The target is an IclR family transcriptional regulator from Alphaproteobacteria, or possibly one domain of it. Its site spans several helices near the N-terminus, a group of strands and nearby loops.

Target sequence: MQIFDFFDEVGREAKASEIGGRLNFPQSSTSVLLNSLVEMGFLDYEERTRTFLPSPRIALLGSRLGAGPMRDGRVIRIMEALADRTGETIILAIRNGPYALDVKVIQGKQPNAIIIPQGQRRLAVRSAAGLALLKDEPDALIAALCRRANAESNDDTRIDLNQVRADLEYTRTYGYFFSRELAVGGVGAIAVPLQTGLDGGSRKFAIAVSGQVQEIALREADIVKAIKDEITSGLLPEQSPGV

The starting point was a 71-residue helical minibinder: DDDDEDEDEDDRALIRAIKSVMRRAQRLFEIAESDSDDEDDAEEFAAVVLEFMLDDIEKILRKSAERRRRR

The two are predicted to dock like this:
């Protein structure tokens, strides 16, 4: 149970004892959490009443996701299941301007799993996750992104716009893209677009399974099936009828 | 008066873990703000980062609470 769900429900400030009681945390853990959130500027503390309230900026950010699969942990559980099934490193990415940005990474458990730092970014047209994020974007945007990518590279790393168009068509047709060393030598990544539908359709994500290219290639069909299966089952409402 | 030394160390370790998660999230907030051409996109990105930061913190707190019950 997340602390900001509590504040959305009660719609007012609250004392530490009320917050800890609702979240079912020991009092010492609750105090550590609340003091840390105040220190970082996520909560405001009023000394006179000894109460806590989300800061205005954070309250606004918390409301933008609504009560969907990002907020209720379904996407995290999908990623954890994929890490368990594949042993490989799992990435959730979003598009930020010309980049795909890794907003969550679950490191693979196999000894030879690749290590990907959270917060790494790559040009969207040069990665499997980026191509998955771009699959429905206008061609004019794709051309502009390729021009920008080429302005930042030398001749050995030039992006062929016609190849990017073909890769996007593959992604639209087959629902995934397998990148072989496109972003990093020796690395293969299979990415699938993730659309939650519950957000009203604005935010797009991609889930990727990344590893050593030869190992990913040997398991391509199995990995694609695993990603699609986990997305399908994981986005269903928990124990509720589907829409 | 010395029985609380283990709890003080546990609290310090918990604080360090939570701050580590928050620092990683802060770096993502900064990347989103510096690279976005669209303020609405930056806010949606920041909301995703916030949600994952809170999930990580909740896991840390649940593990800490479980360890304290075993004592």
């Amino acid at each position: 149970m997340q602390i900001f769900d509590f504040f959305d429900e009660v719609g007012r400030e609250a004392k530490a004892s009320e917050i800890g009681g609702r979240l079912n945390f020991p009092q010492s853990s609750t105090s550590v959490l609340l003091n840390s959130l105040v220190e970082m500027g996520f909560l405001d503390y009023e000394e006179r009443t000894r109460t806590f309230l989300p800061s205005p900026r954070i309250a606004l950010l918390g409301s933008r996701l609504g009560a969907g699969p990002m907020r209720d942990g379904r996407v995290i559980r999908i990623m954890e299941a994929l890490a368990d099934r594949t042993g490989e490193t799992i990435i959730l990415a979003i598009r930020n301007g010309p980049y795909a940005l890794d907003v969550k990474v679950i490191q693979g458990k196999q000894p030879n799993a690749i290590i990907i730092p959270q917060g790494q970014r790559r040009l969207a047209v040069r990665s499997a996750a980026g191509l998955a994020l771009l699959k429905d974007e206008p061609d004019a945007l794709i051309a502009a992104l390729c021009r920008r990518a080429n302005a930042e590279s030398n001749d050995d790393t030039r992006i062929d716009l016609n190849q990017v168009r073909a890769d996007l068509e593959y992604t639209r047709t087959y629902g995934y893209f397998f990148s072989r060393e496109l972003a990093v030598g020796g690395v293969g990544a299979i990415a699938v677009p993730l659309q939650t539908g519950l957000d009203g359709g604005s935010r797009k994500f991609a889930i990727a399974v990344s590893g050593q290219v030869q190992e990913i290639a040997l398991r391509e069909a199995d990995i694609v099936k695993a990603i699609k299966d986990e997305i399908t089952s994981g986005l269903l409402p928990e124990q509720s009828p589907g829409v | 008066d010395d029985d609380d030394e283990d709890e003080d160390e546990d609290d310090r370790a918990l604080i360090r873990a939570i701050k580590s998660v928050m620092r990683r999230a802060q770096r993502l907030f900064e990347i989103a703000e510096s690279d976005s051409d669209d303020e609405d996109d930056a806010e949606e990105f920041a909301a995703v980062v916030l949600e994952f930061m809170l999930d990580d913190i909740e896991k840390i707190l649940r593990k800490s609470a479980e360890r304290r019950r075993r004592r």

Nothing was tested at the bench, so the structures and all changes in binding are model predictions. Each variant was built on, and compared with, the best sequence so far, called the working design. Replacements are always in the binder.

Introduced into the starting binder, E51F/F52L/E58G gave improved predicted affinity. The original could not be placed reliably on the target, but this variant could. On the binder's second helix, Phe51 lay against target Gln2, Leu65, Met70, Arg71 and Ile76, while Leu52 met target Ile76, Val103 and Lys104. Gly58 only grazed the target's Phe25. A ring probably suited the greasy patch at position 51 better than a carboxylate, which is costly to bury. This became the working design.

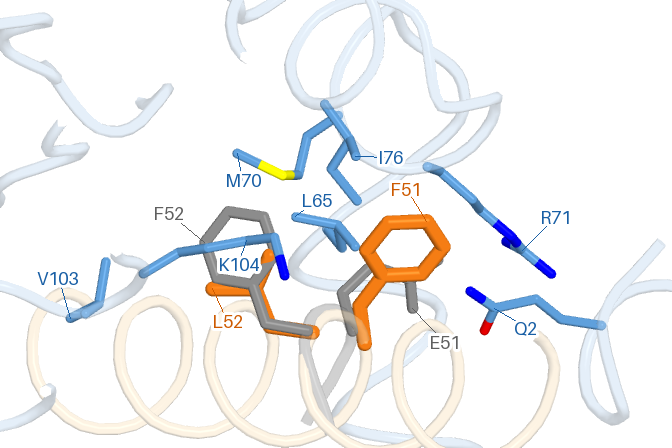
E51F and F52L near target Leu65, Met70, Ile76 and Val103, with old side chains gray, new ones orange and target residues blue. Throughout, dashed lines are the polar contacts of just the one model drawn; the text counts only contacts that most of the models share.

Compared with the working design, L50W/F51M was predicted to reduce affinity. Binder Leu50 had rested among target Phe4, Phe42, Ile58 and Leu61, and the variant had no dependable binding mode. Tryptophan may have been too bulky there, or flexible methionine a poor substitute for the neighboring ring. Both were dropped.

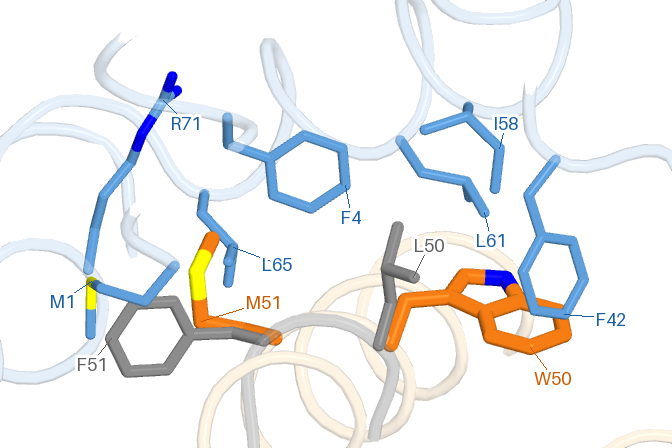
L50W and F51M with target Phe4, Phe42, Ile58, Leu61 and Leu65.

The binder carrying D40W/R69T showed essentially no change in computed affinity. Its Asp40 had formed a salt bridge with target Arg64, whereas Trp40 leaned on target Ile94, Arg203 and Phe205. Binder Asp41 took over the bridge but lost a backbone hydrogen bond to Arg203, so gains and losses may have cancelled. Position 69 made little contact as either residue. The working design stayed as it was.

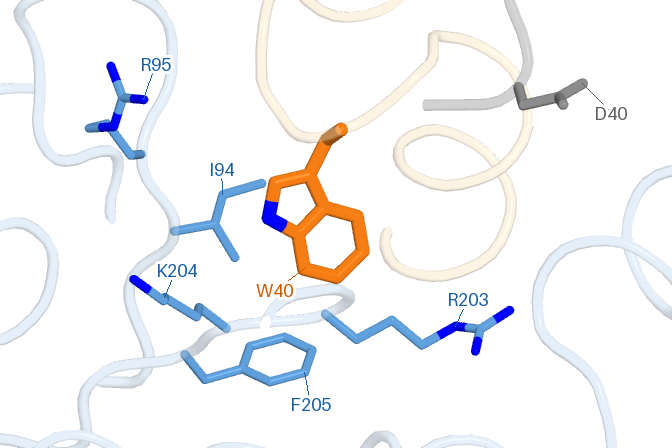
D40W near target Ile94, Arg203 and Phe205, with the old binder overlaid on the new pose.

With E44K/K59F introduced, predicted affinity fell. Binder Glu44 had lain against target Arg203, and binder Lys59 had paired with target Glu80. The variant could not be docked with confidence, plausibly because it put a positive charge beside an arginine and also removed a salt bridge. It was set aside.

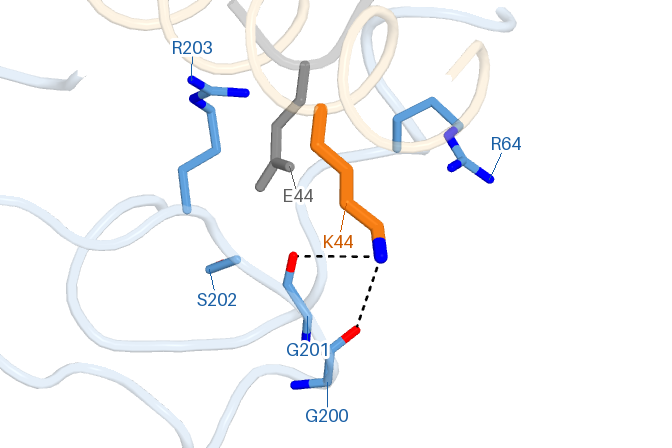
E44K beside target Arg64 and the stretch from Gly200 to Arg203.

F29L/F51E severely compromised the modelled affinity. Phe29, on the binder's first helix, had covered target Met40 and Phe42, and Phe51 had occupied the patch around target Leu65. With one ring exchanged for a smaller side chain and the other for an acid, no reliable pose remained. The likely cause was lost hydrophobic packing, and neither replacement was kept.

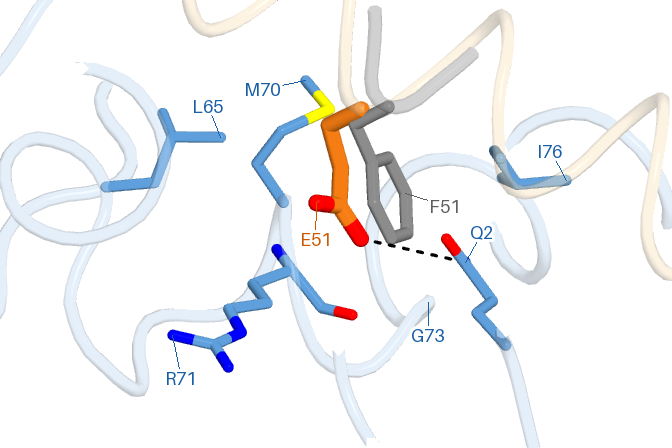
F51E among target Leu65, Met70, Arg71 and Ile76.

I15E/R24N was predicted to enhance affinity. Binder Glu15 touched target Val32 just as isoleucine had, and Asn24 gave up the arginine's faint contact with target Gln118. Elsewhere, binder Leu54 reached target Ile3, and binder Arg62 hydrogen-bonded to the backbone of target Met1 and Leu23. Contacts at the replaced positions did not explain the gain, but the pair entered the working design.

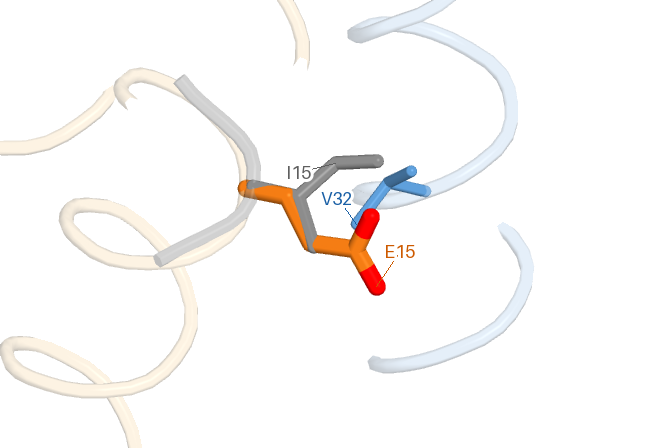
I15E next to target Val32.

Against that new working design, the binder carrying D35N/F51E showed a large loss of predicted affinity. Its Asp35 had only brushed target Asn96 and Arg121, while Phe51 had been seated on target Leu65 and Arg71. The pose again became uncertain, and the variant was discarded. Two steep losses now shared F51E, which implicated the missing ring, although that replacement was never tried alone.

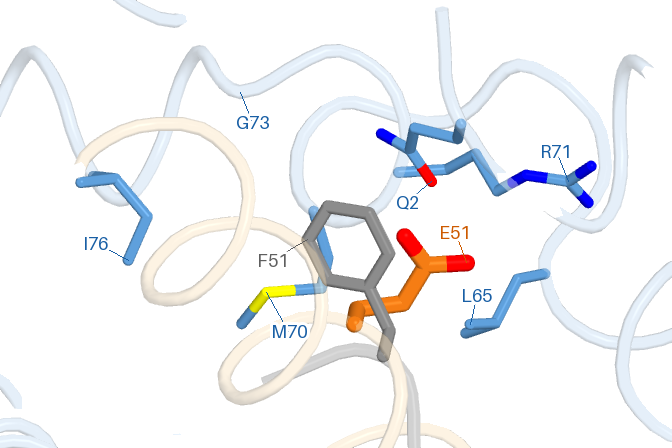
F51E with target Gln2, Leu65, Met70 and Arg71.

With D41R/E44T/K59E introduced, computed affinity fell sharply. Binder Asp41 had held target Arg203 through a salt bridge and a backbone hydrogen bond, and Lys59 had bridged to target Glu80. Once their charges were reversed, neither position kept a steady contact. Thr44, like the glutamate before it, merely skimmed target Arg64. Two attractive pairs had become like-charged, which probably accounted for much of the loss, and the variant was rejected.

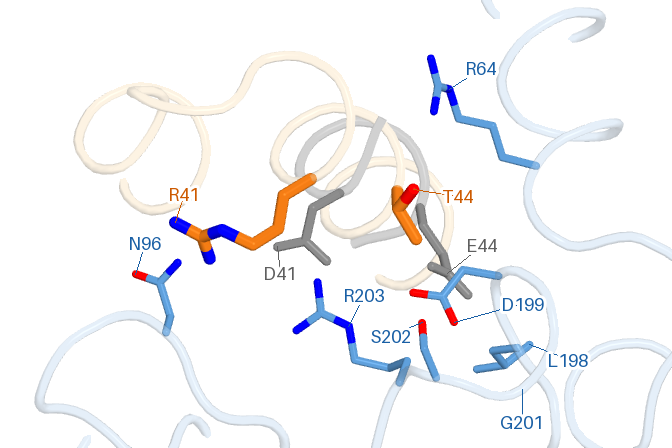
D41R and E44T near target Arg64, Asn96 and Arg203.

F29Y/E43D gave a much weaker predicted affinity. Binder Tyr29 hydrogen-bonded to target Arg57 instead of packing on Met40 and Phe42 as phenylalanine had. Binder Asp43 kept the salt bridge to target Arg64 but no longer reached target Leu60. The added hydroxyl may have drawn the ring off its nonpolar partners, and the new bond evidently did not make up for what was lost. The pair was not carried forward.

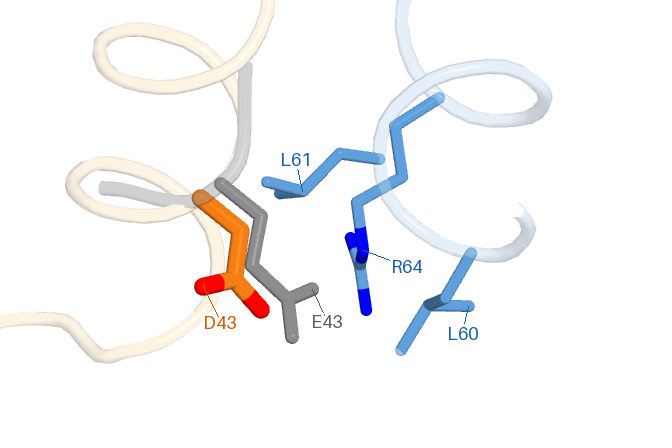
E43D beside target Leu60, Leu61 and Arg64.

M22Q/A47S was predicted to reduce affinity greatly. Binder Met22 had lain on target Ser36 and Leu37, whereas glutamine touched Met40 instead. Binder Ser47 retained alanine's contacts with target Leu61 and Leu65 and added a hydrogen bond to the Leu61 backbone. Both replacements brought polar groups to leucine-lined surfaces, where shedding water could have cost more than the bond returned. Neither was retained.

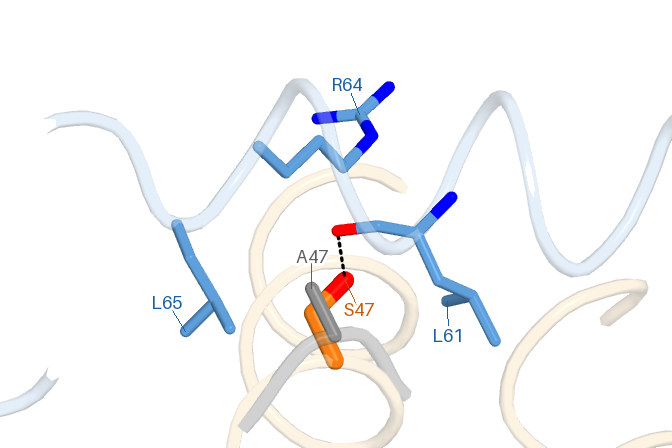
A47S with target Leu61, Arg64 and Leu65.

The binder carrying E43D/F45I showed a gain in modelled affinity. Its Asp43 again bridged to target Arg64 without reaching Leu60. Ile45 kept phenylalanine's contacts with target Ile94 and Asn96 but let go of Leu101. Along the binder's first helix, Met22 reached target Leu33, Gln26 reached target Met40, and Ile31 made a backbone hydrogen bond to target Asn96, so the smaller side chain may have let the binder settle differently. The result also made Tyr29 the likelier source of the earlier loss involving E43D. Both replacements joined the working design.

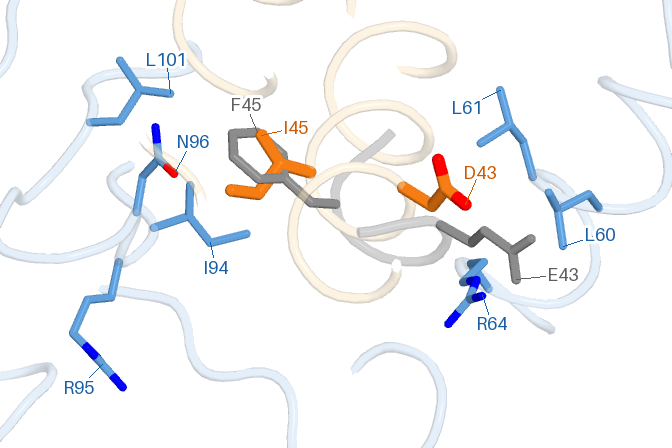
E43D and F45I near target Arg64, Ile94, Asn96 and Leu101.

With A47Y/L61K/R62M introduced, predicted affinity held roughly steady. Binder Ala47 had touched target Leu61, while tyrosine spread over Ile58, Leu61, Gly62 and Leu65 and hydrogen-bonded to the Gly66 backbone. The binder's own position 61, now lysine, stayed on target Phe25 and traded contact with Pro26 for a hydrogen bond to the Leu23 backbone. Met62 lost the arginine's hold on target Met1 and Phe25, and binder Asp40 lost its bridge to target Arg64. There seemed to be room for a ring at position 47, but the set brought no net benefit and was left out.

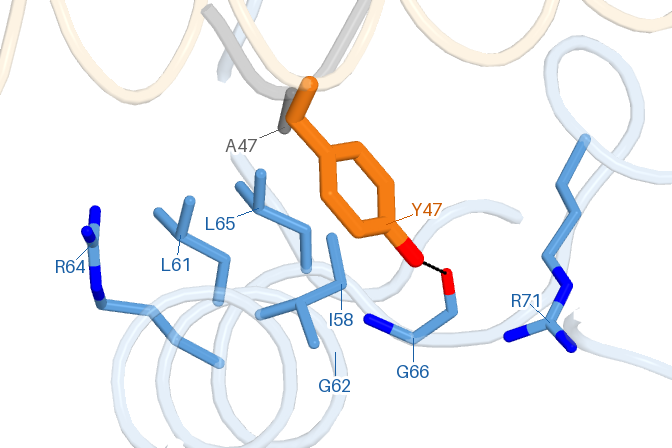
A47Y with target Ile58, Leu61, Gly62, Leu65 and Gly66.

D43E/D55H improved the computed affinity. The restored binder Glu43 lay against target Arg64, though without the salt bridge aspartate had made. Binder His55 sat on target Ile76, as Asp55 had, and binder Asp11 and Leu14 newly reached target Val32. Removing a negative charge from beside an isoleucine may have helped, but the contacts offered no clear explanation. This became the working design.

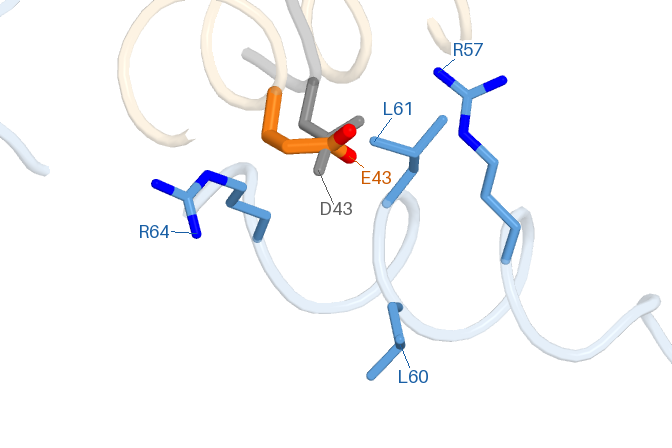
D43E near target Arg57, Leu60, Leu61 and Arg64.

Compared with it, I45W/L50Q was predicted to reduce affinity steeply. Binder Trp45 kept target Ile94 but exchanged Asn96 for Val103 and Arg203. Gln50 retained only target Phe42, losing the leucine's contacts with Ile58 and Leu61. The pose shifted, and binder Asp11 and Leu14 left target Val32. Extra bulk at 45, an amide in the nonpolar pocket at 50, or both could have been responsible. The variant was dropped.

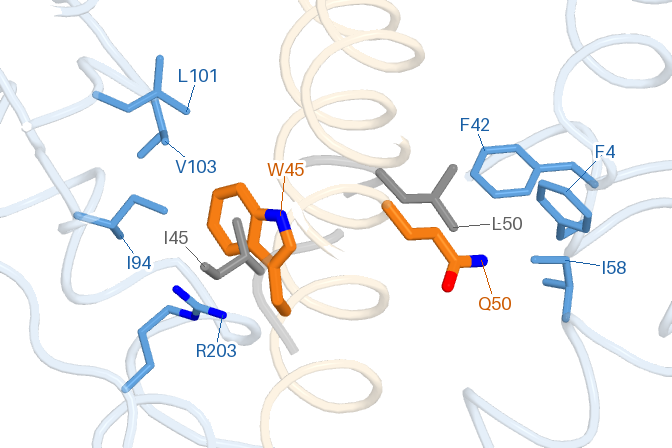
I45W and L50Q among target Phe42, Ile58, Ile94, Val103 and Arg203.

The binder carrying E15W/R27F/I31L showed a loss of predicted affinity. Its Glu15 had been close to the like-charged target Glu39, and Trp15 packed on target Val32 instead. Phe27 pressed on target Gly119, which arginine had only grazed, and Leu31 added target Arg121 to the existing Leu101 contact. However, binder Asp11 and Leu14 came off Val32, and binder Ile18 came off target Leu33. The bulky rings may have unseated the first helix, and none of the three was kept.

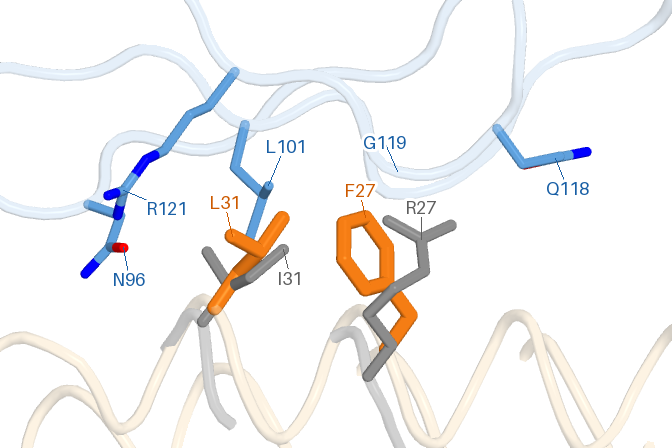
R27F and I31L near target Leu101, Gln118, Gly119 and Arg121.

With M53K/L54V introduced, modelled affinity fell. Binder Met53 had packed against target Phe42, whereas lysine made only glancing contact with target Val103 and Gln118. Binder Val54 still touched target Gln2 but, being shorter than leucine, missed Phe4. Uncovering those two target rings was a plausible cause, and the working design was left unchanged.

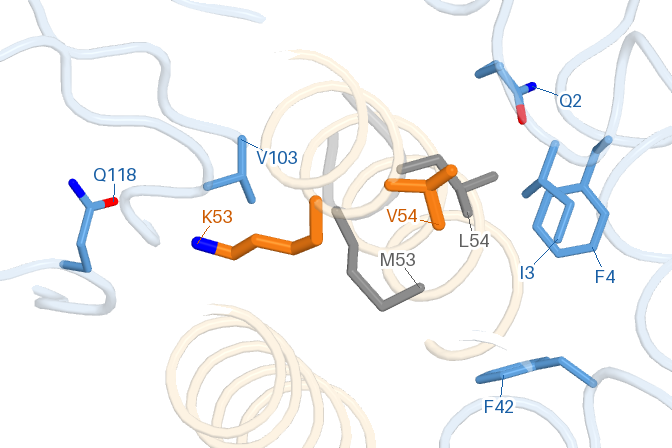
M53K and L54V with target Gln2, Phe4, Phe42 and Val103.

The best design overall was therefore the one reached with D43E/D55H. It differed from the start by I15E/R24N/F45I/E51F/F52L/D55H/E58G, had a confidently modelled interface, and was predicted to bind far better.

Final sequence: DDDDEDEDEDDRALERAIKSVMRNAQRLFEIAESDSDDEDDAEEIAAVVLFLMLHDIGKILRKSAERRRRR

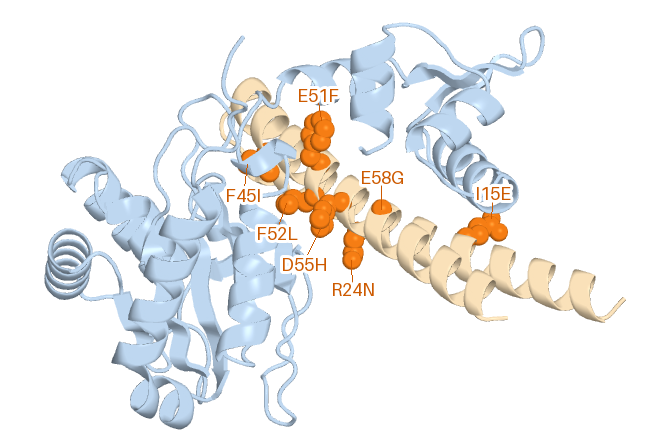
The final complex, with the target pale blue, the binder pale orange and side chains that differ from the start shown as orange spheres.

Taken together, the predictions favored a hydrophobic core on the binder's second helix. Phe51, against target Leu65 and Arg71, had the strongest support. Around it, Leu50 covered target Phe42, Ile58 and Leu61, Leu52 covered Ile76 and Val103, Met53 and Leu54 covered Phe42 and Phe4, and a mid-sized Ile45 met Ile94. From the first helix, the favored residues were nonpolar Met22 and Phe29 facing target Phe42, with Leu14 and Ile18 on target Val32 and Leu33. At the rim, the models preferred complementary charges: acids at binder 41 and 44 for target Arg203, an acid near target Arg64, and Lys59 for target Glu80.

Since replacements always came in groups, the role of each remained an inference. With that caveat, the predictions argued against reversing the rim charges, putting polar groups at binder 22, 29, 47, 50, 51 or 53, shortening Leu54, or placing tryptophan at 15, 45 or 50. An added hydrogen bond or larger ring was no guarantee of a predicted gain when existing packing was lost along the way.